# Designing a minibinder for a Chlamydia ibidis methyltransferase

The target is the 6-O-methylguanine DNA methyltransferase, DNA binding domain protein, of Chlamydia ibidis.

Target sequence: MERKDFFLVSENSKHSLYQACSQGLSVAKRPPLQLIVHFENNTVVKTRLSIAPVFSCLFLGPGSHKAMEDIVVWCAKYTEKMSPSPTSYIKKSQLSHTQQEILDCIANIPFGHTMTSYEVARIINTDFQTVEKFCSYNPFVLLYPCHRVIRENYNDSSLGEQTRNILLQFEGIHLK

Starting binder: MKFSLKEEKGEFAVFEVFFSKKDGKYSPDPVRVTIVVDTDDEDAIKDAKEFAKHLVKLYEKLY

Backbone model:
């Protein structure tokens, strides 16, 4: 289900809407992104973001109705510029202890605020390079807001530069 | 605002919850939802359709 063919189906169905909306979406109150949520055994195993004309979520290998509704509610709260906590259906136990501490720290950065990778590293007693590397491979983009971490190096990111800039703009975060 | 369910079937079964403006009045922009399941997984198709219908009802209460 999560293969290249699946992504092509999703991208093709949104292409015409993306083109039409990009000309008329100047008044959109929401980020032009789709949150793609991958479930396995009723657990969120990863998320991805793609550029889309409207803010949306797409469920793959769908979870229980409760797990999916939690994320729909999370997305609704996010678009109201709230700081909702990540759903309990994300299981972090397969990550290292340090990786879990990074996620827990960045989950506490409120909407529209930032921390530097140095500040995160100091709080969890590690080095900033470790923080920046994991932010680049964050398996739960958006739900764990790595875009709110100010980094020296953004070249390696599961989020991508264009998507990160869209999120920062929506949150009113101005870097520099 | 009227909420509708769109179902497409091909290599994958796709359920989309979408909306249209009611009476031309300005409406909130709810989060759009898409659920994708394997076309030959009948139980997952049934379950996905039931969630999509539930979500339509939820949105009608919220908006």
């Amino acid at each position: 289900m999560e293969r290249k063919d699946f992504f092509l189906v999703s991208e093709n169905s949104k292409h015409s809407l993306y083109q039409a909306c990009s000309q008329g979406l100047s008044v959109a109150k929401r980020p032009p992104l789709q949150l793609i949520v991958h479930f396995e055994n009723n657990t969120v195993v990863k998320t991805r973001l793609s550029i889309a004309p409207v803010f949306s979520c797409l469920f793959l290998g769908p979870g229980s109705h409760k797990a999916m509704e939690d994320i729909v509610v999370w997305c609704a709260k996010y678009t109201e510029k709230m700081s909702p906590s990540p759903t309990s259906y994300i299981k972090k136990s397969q990550l290292s202890h340090t990786q879990q501490e990074i996620l827990d720290c960045i989950a506490n950065i409120p909407f529209g605020h930032t921390m530097t990778s140095y500040e995160v590293a100091r709080i969890i007693n590690t080095d900033f390079q470790t923080v920046e590397k994991f932010c680049s491979y964050n398996p739960f983009v958006l739900l764990y807001p790595c875009h709110r971490v100010i980094r020296e190096n953004y070249n390696d990111s599961s989020l991508g530069e264009q998507t990160r800039n869209i999120l920062l703009q929506f949150e009113g975060i101005h870097l520099k | 605002m009227k909420f509708s369910l769109k179902e497409e079937k091909g290599e994958f079964a796709v359920f989309e919850v979408f909306f249209s403006k009611k009476d031309g009045k300005y409406s909130p922009d709810p989060v759009r939802v898409t659920i994708v399941v394997d076309t030959d997984d009948e139980d997952a198709i049934k379950d996905a359709k039931e969630f999509a219908k539930h979500l339509v009802k939820l949105y009608e209460k919220l908006y």

Every structure here is a computed model of the two proteins together, so the outcomes are predictions rather than measurements.

## The paired strand and its flanking loops

The first variant makes p.Val14Arg in the binder's second strand and p.Asp38Glu in the loop after its third. Neither original residue touches the target consistently. The predicted effect is positive, and this becomes the incumbent, the design that further substitutions build on. Arg14 makes no lasting contact, while Glu38 rests against target Leu60 and, like binder Val36, forms a backbone hydrogen bond with target Gly61. Longer strand pairing may outweigh some packing lost elsewhere, though neither substitution can be credited alone.

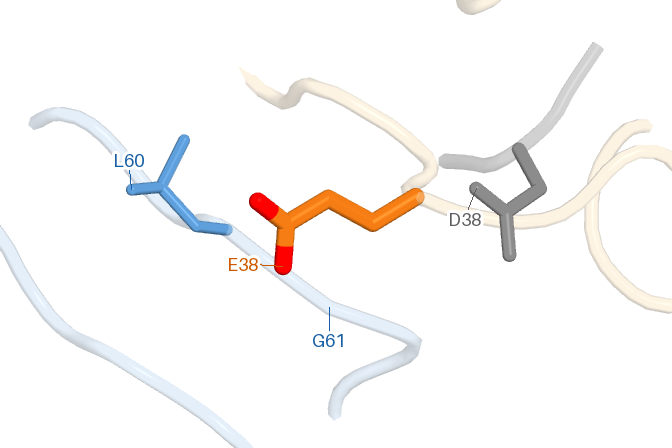
The p.Asp38Glu site by target Leu60 and Gly61, with the old binder laid onto the new pose, the old side chain gray, the new one orange and target residues blue. Throughout, dashed lines are the polar contacts of just the one model drawn; the text counts only contacts that most of the models share.

Next, p.Ala13Met changes a loop residue with no stable contact, and p.Arg32Leu changes a third-strand residue lying against target Val54 and Ser56. The variant is inferior by the score. Leu32 keeps the backbone bond to target Cys57 but loses that packing, perhaps because leucine lacks arginine's reach.

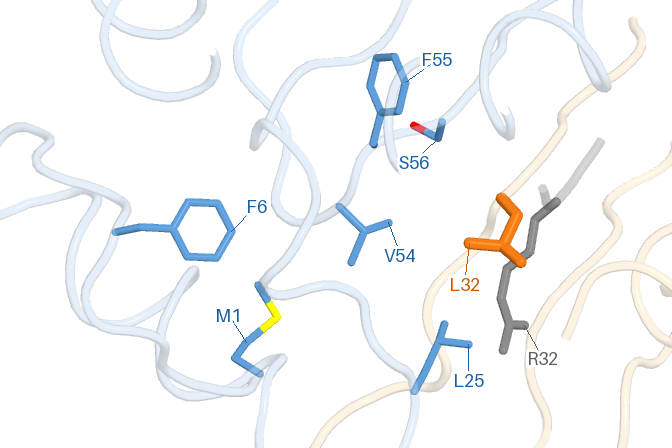
Binder p.Arg32Leu among target residues including Val54, Phe55 and Ser56.

Binder Asp29 hydrogen-bonds through its loop backbone to target Arg30, and helical Leu55 grazes target Val72. Combining p.Asp29Tyr with p.Leu55Tyr has a strongly negative predicted effect. No reliable pose emerges, so crowding by the rings is only a guess.

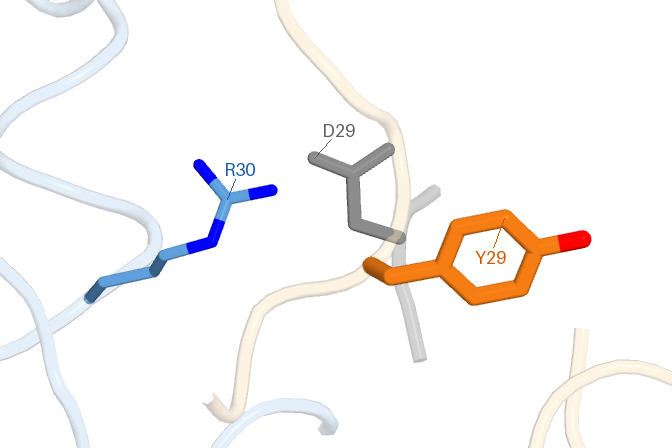
The p.Asp29Tyr site beside target Arg30.

The pair p.Glu16Ala and p.Tyr59Phe alters a second-strand glutamate that brushes target Phe6 and a helical tyrosine resting on target Val72. By the score it is far inferior, and the binder cannot be placed with confidence. Losing either the charge or the hydroxyl could be responsible.

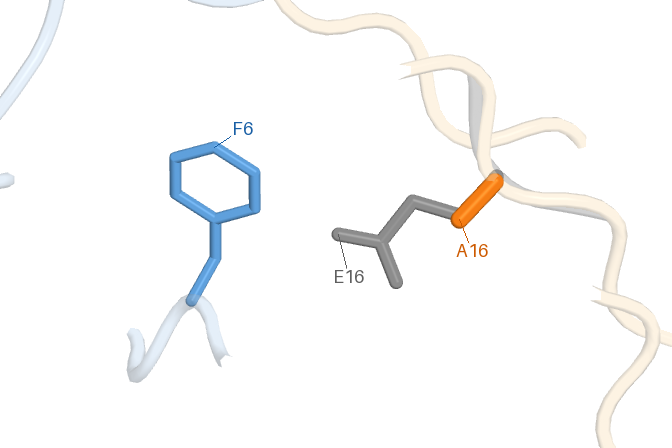
Binder p.Glu16Ala near target Phe6, with the variant laid onto the earlier pose.

On its own, p.Arg32Leu again replaces the side chain that meets target Val54 and Ser56. The predicted effect is strongly negative. The backbone bond to target Cys57 survives while the packing disappears, which suggests that strand pairing needs side-chain support here. The contacts do not explain why the loss is milder alongside p.Ala13Met.

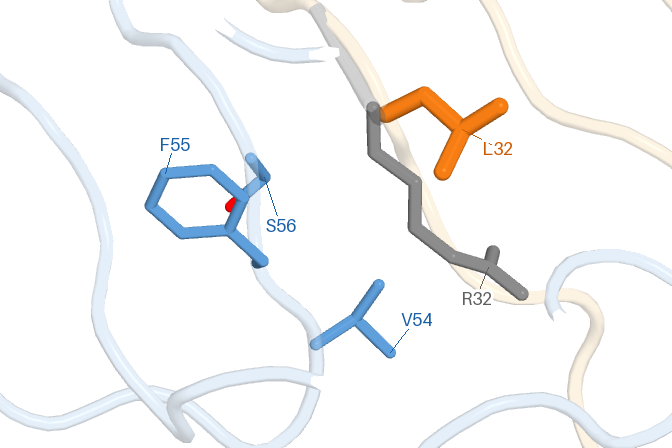
Binder p.Arg32Leu by target Val54, Phe55 and Ser56, with the old binder laid onto the new pose.

## The helix face, loops and supporting strands

In the incumbent, third-strand Ile35 contacts target Phe59 and Met68, while helical Phe51 spans target His65, Met68 and Glu69. A variant with p.Ile35Trp and p.Phe51Ile is far inferior by the score. Trp35 keeps its neighbors and adds a hydrogen bond to the backbone of target Gly61, but Ile51 reaches only His65. Lost aromatic coverage may be the cost, or tryptophan's bulk may displace the binder.

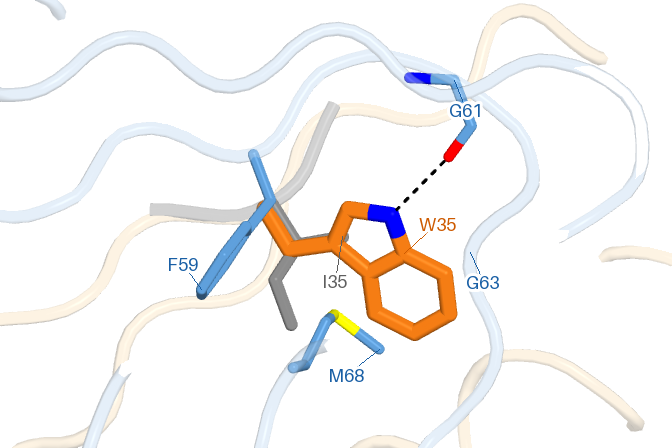
The p.Ile35Trp site with target Phe59, Gly61, Gly63 and Met68.

Taken singly, p.Asp29Tyr replaces the loop aspartate whose backbone bonds to target Arg30. Its predicted effect is strongly negative. That bond persists, but the binder shifts, separating its Arg32 from target Val54 and its Glu38 from target Leu60. A small acidic side chain plausibly suits a loop beside arginine better than a large neutral ring does.

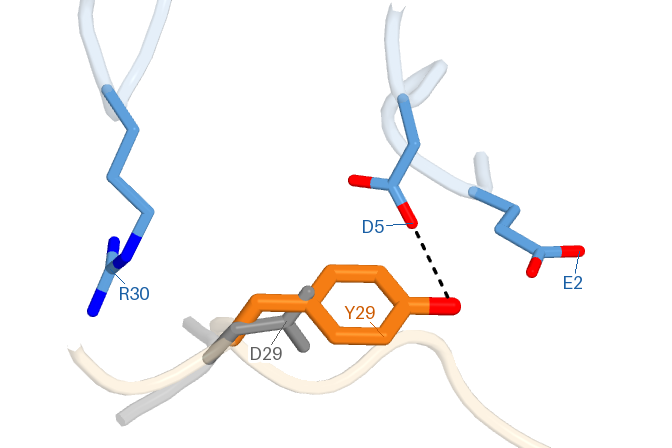
Binder p.Asp29Tyr with target Glu2, Asp5 and Arg30.

Neither second-strand Phe19 nor loop residue Asp23 of the binder has a steady partner on the target. With p.Phe19Asp and p.Asp23Leu, the design is far inferior by the score. The new residues find no partners either, yet the binder adopts a different pose. Putting a charge in place of a strand aromatic may disturb the binder's own fold.

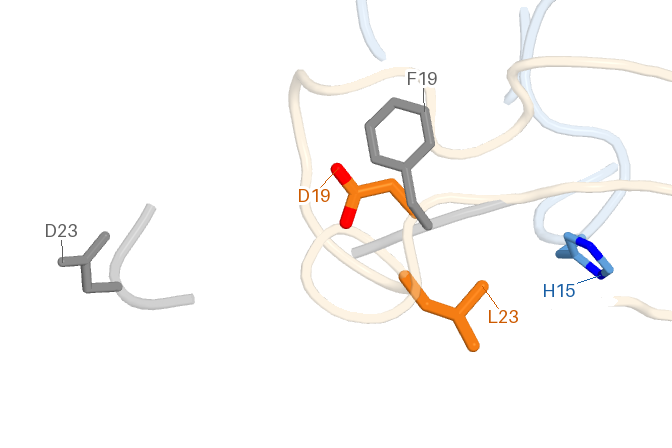
Binder p.Phe19Asp and p.Asp23Leu with target His15, the old binder laid onto the new pose.

In the first strand, p.Leu5Val changes another residue without a steady target contact. The variant is superior by the score and becomes the incumbent. Val5 also stays off the interface, although the pose shifts. Valine's preference for strands might help, but the contacts offer no explanation.

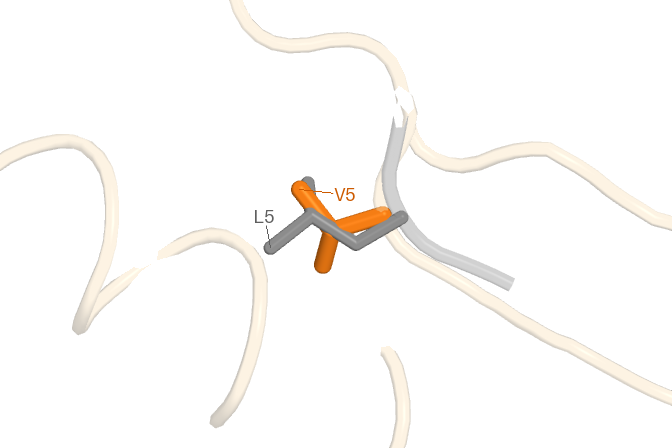
The p.Leu5Val site, with the old binder laid onto the new pose and no target residue near enough to draw.

## Around target Arg30 and His65

The substitutions p.Asp29Ser and p.Leu58Lys affect the loop residue bonded to target Arg30 and a helical leucine that just reaches target Glu69. Their predicted effect is strongly negative, leaving no trustworthy pose. This fits a preference for aspartate at binder position 29, although the lysine may contribute.

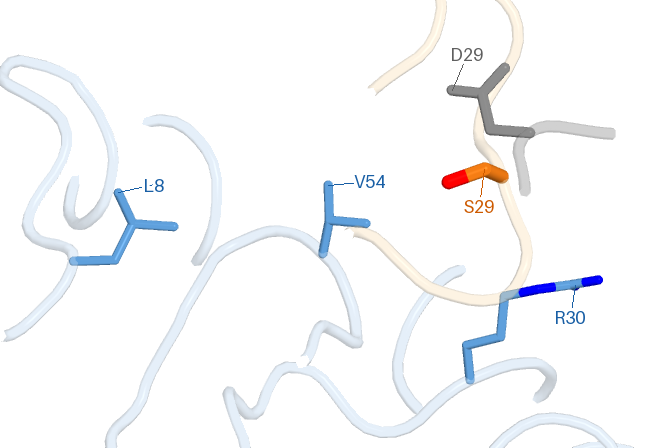
Binder p.Asp29Ser with target Leu8, Arg30 and Val54.

Binder Pro28, in the same loop, sits against target Asp5 and Phe6, and helical Glu50 skims target His65. Introducing p.Pro28Val and p.Glu50Lys gives a variant that is inferior by the score. Val28 has only glancing contact with target Arg30 and Thr79, while Lys50 still skims His65. The loop may miss proline's packing or its rigidity, though the charge reversal could also matter.

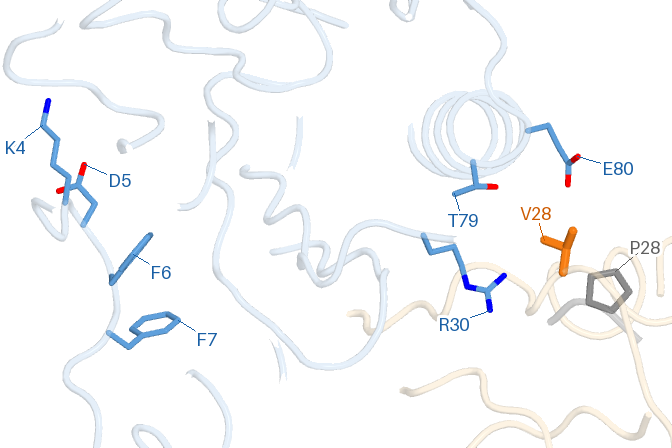
The p.Pro28Val site among target residues including Asp5, Phe6, Arg30 and Thr79.

Another variant pairs p.Pro28Gln with p.Phe51Arg, replacing that proline and the ring covering target His65, Met68 and Glu69. The predicted effect is negative. Gln28 leans on target Arg30, while Arg51 bonds to the backbone of target Gly61 and Gly63 and lies along Ser64, His65 and Met68. Binder Asp47 loses its backbone bond to target His65. The added hydrogen bonds apparently fail to repay what the two substitutions disrupt.

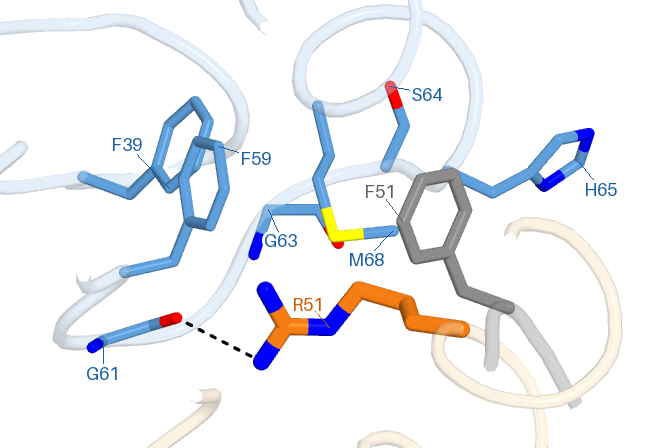
Binder p.Phe51Arg among target residues including Gly61, Gly63, Ser64, His65 and Met68.

## Along the strand edge and the helix

Binder Thr34 pairs through its backbone with target Cys57 and Phe59 and touches Leu58, whereas binder loop residue Lys21 has no regular contact. Together, p.Lys21Trp and p.Thr34Phe are far inferior by the score. Trp21 finds no partner, and Phe34 keeps the existing contacts while adding target Leu8 and Ser56. Further along, binder Ile35 and Val37 lose target Phe59 and Pro62, respectively. The ring may unseat that end of the strand, or the tryptophan may perturb its own loop.

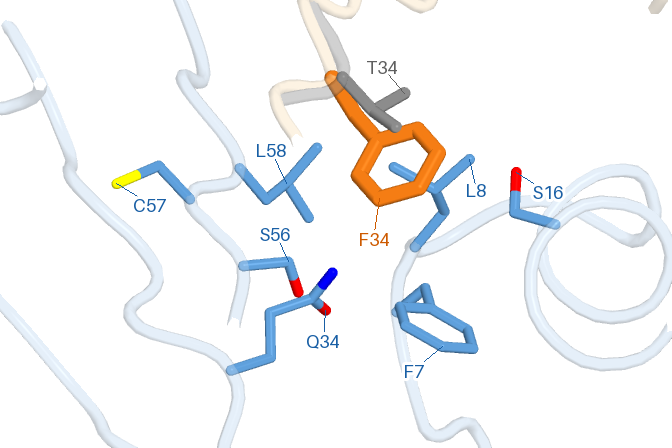
Binder p.Thr34Phe near target Leu8, Ser56, Cys57 and Leu58, with the old binder laid onto the new pose.

With p.Lys21Phe and p.Tyr59Phe, the same lysine changes along with the tyrosine on target Val72. The predicted effect is strongly negative, and the pose is too uncertain to interpret. Both variants containing binder Phe59 behave this way, which hints that the hydroxyl matters without isolating it.

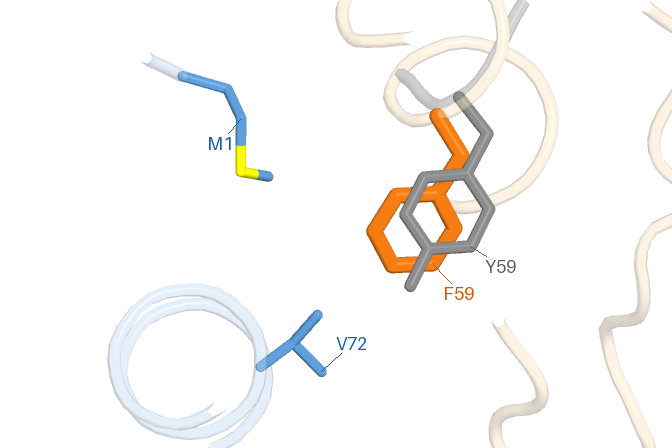
Binder p.Tyr59Phe with target Met1 and Val72, the variant laid onto the earlier pose.

On the binder's helix, p.Asp47Ser replaces a residue that touches and hydrogen-bonds to target His65, and p.His54Tyr replaces one bonded to target Glu69. This variant is superior by the score, so both substitutions enter the incumbent. Ser47 retains the hydrogen bonds without the packing, while Tyr54 both bonds to Glu69 and lies against it. Serine seems sufficient at His65, and tyrosine's larger ring may add useful contact, but their separate contributions are unknown.

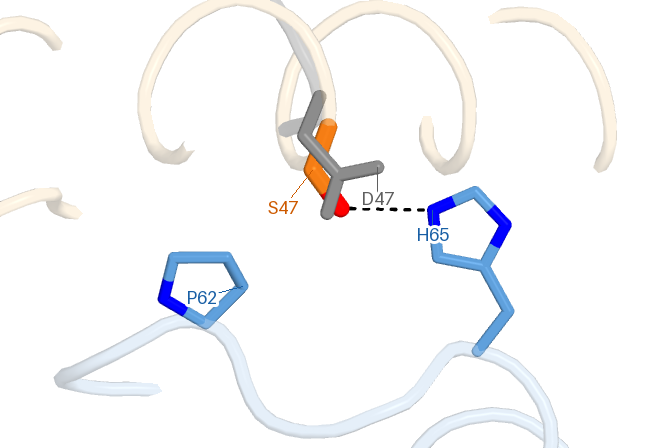
The p.Asp47Ser site with target Pro62 and His65.

Binder Val33, in the third strand, meets target Phe59, and Val37, just beyond the strand, meets target Pro62. For p.Val33Thr with p.Val37Tyr, the predicted effect is strongly negative. There is no dependable pose to inspect. A hydroxyl in a nonpolar patch and excess bulk beside the proline are both possible causes.

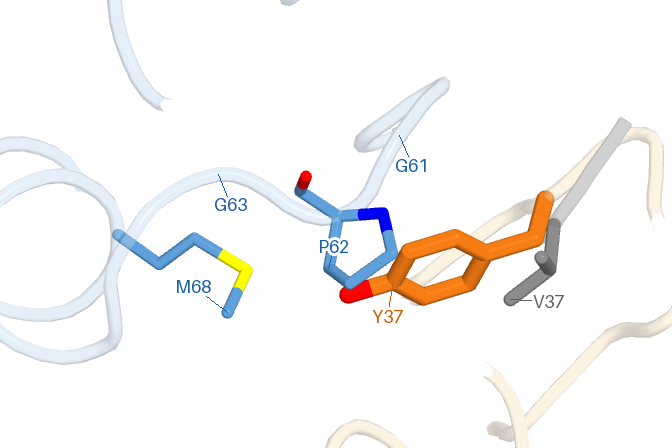
Binder p.Val37Tyr with target Gly61, Pro62, Gly63 and Met68, the variant laid onto the earlier pose.

## The interface as a whole

The best design carries p.Leu5Val, p.Val14Arg, p.Asp38Glu, p.Asp47Ser and p.His54Tyr. It is far superior to the start by the score, and its interface is modeled with confidence, although binder Glu38 is no longer among the steady contacts.

Final binder: MKFSVKEEKGEFARFEVFFSKKDGKYSPDPVRVTIVVETDDEDAIKSAKEFAKYLVKLYEKLY

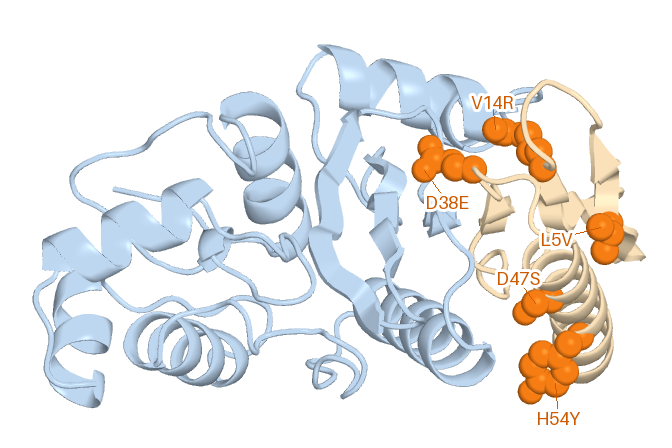
The final complex, with the target pale blue, the binder pale orange and side chains that differ from the start as orange spheres.

The predictions favor a binder strand, positions 32 to 36, whose backbone pairs with target Cys57, Phe59 and Gly61. Long Arg32 covers target Val54 and Ser56, and compact Thr34 lies on target Leu58. Modest hydrophobic side chains at 33 and 35 to 37 meet target Phe59, Leu60 and Pro62. In the preceding loop, Pro28 and Asp29 are best retained.

On the binder's helix, the favored pattern is a small hydrogen-bonding residue at 47 for target His65, phenylalanine at 51 across target His65, Met68 and Glu69, and tyrosine at 54 for Glu69. Binder Leu55 and Tyr59 cover target Val72.

The clearest things to avoid are leucine at 32 and tyrosine at 29, each tested alone. Paired substitutions also caution against bulky rings along the pairing strand, replacing binder Phe51 or Tyr59, and putting a charge at 19. Extra contacts do not guarantee better predicted binding, and positions off the interface can move it in either direction.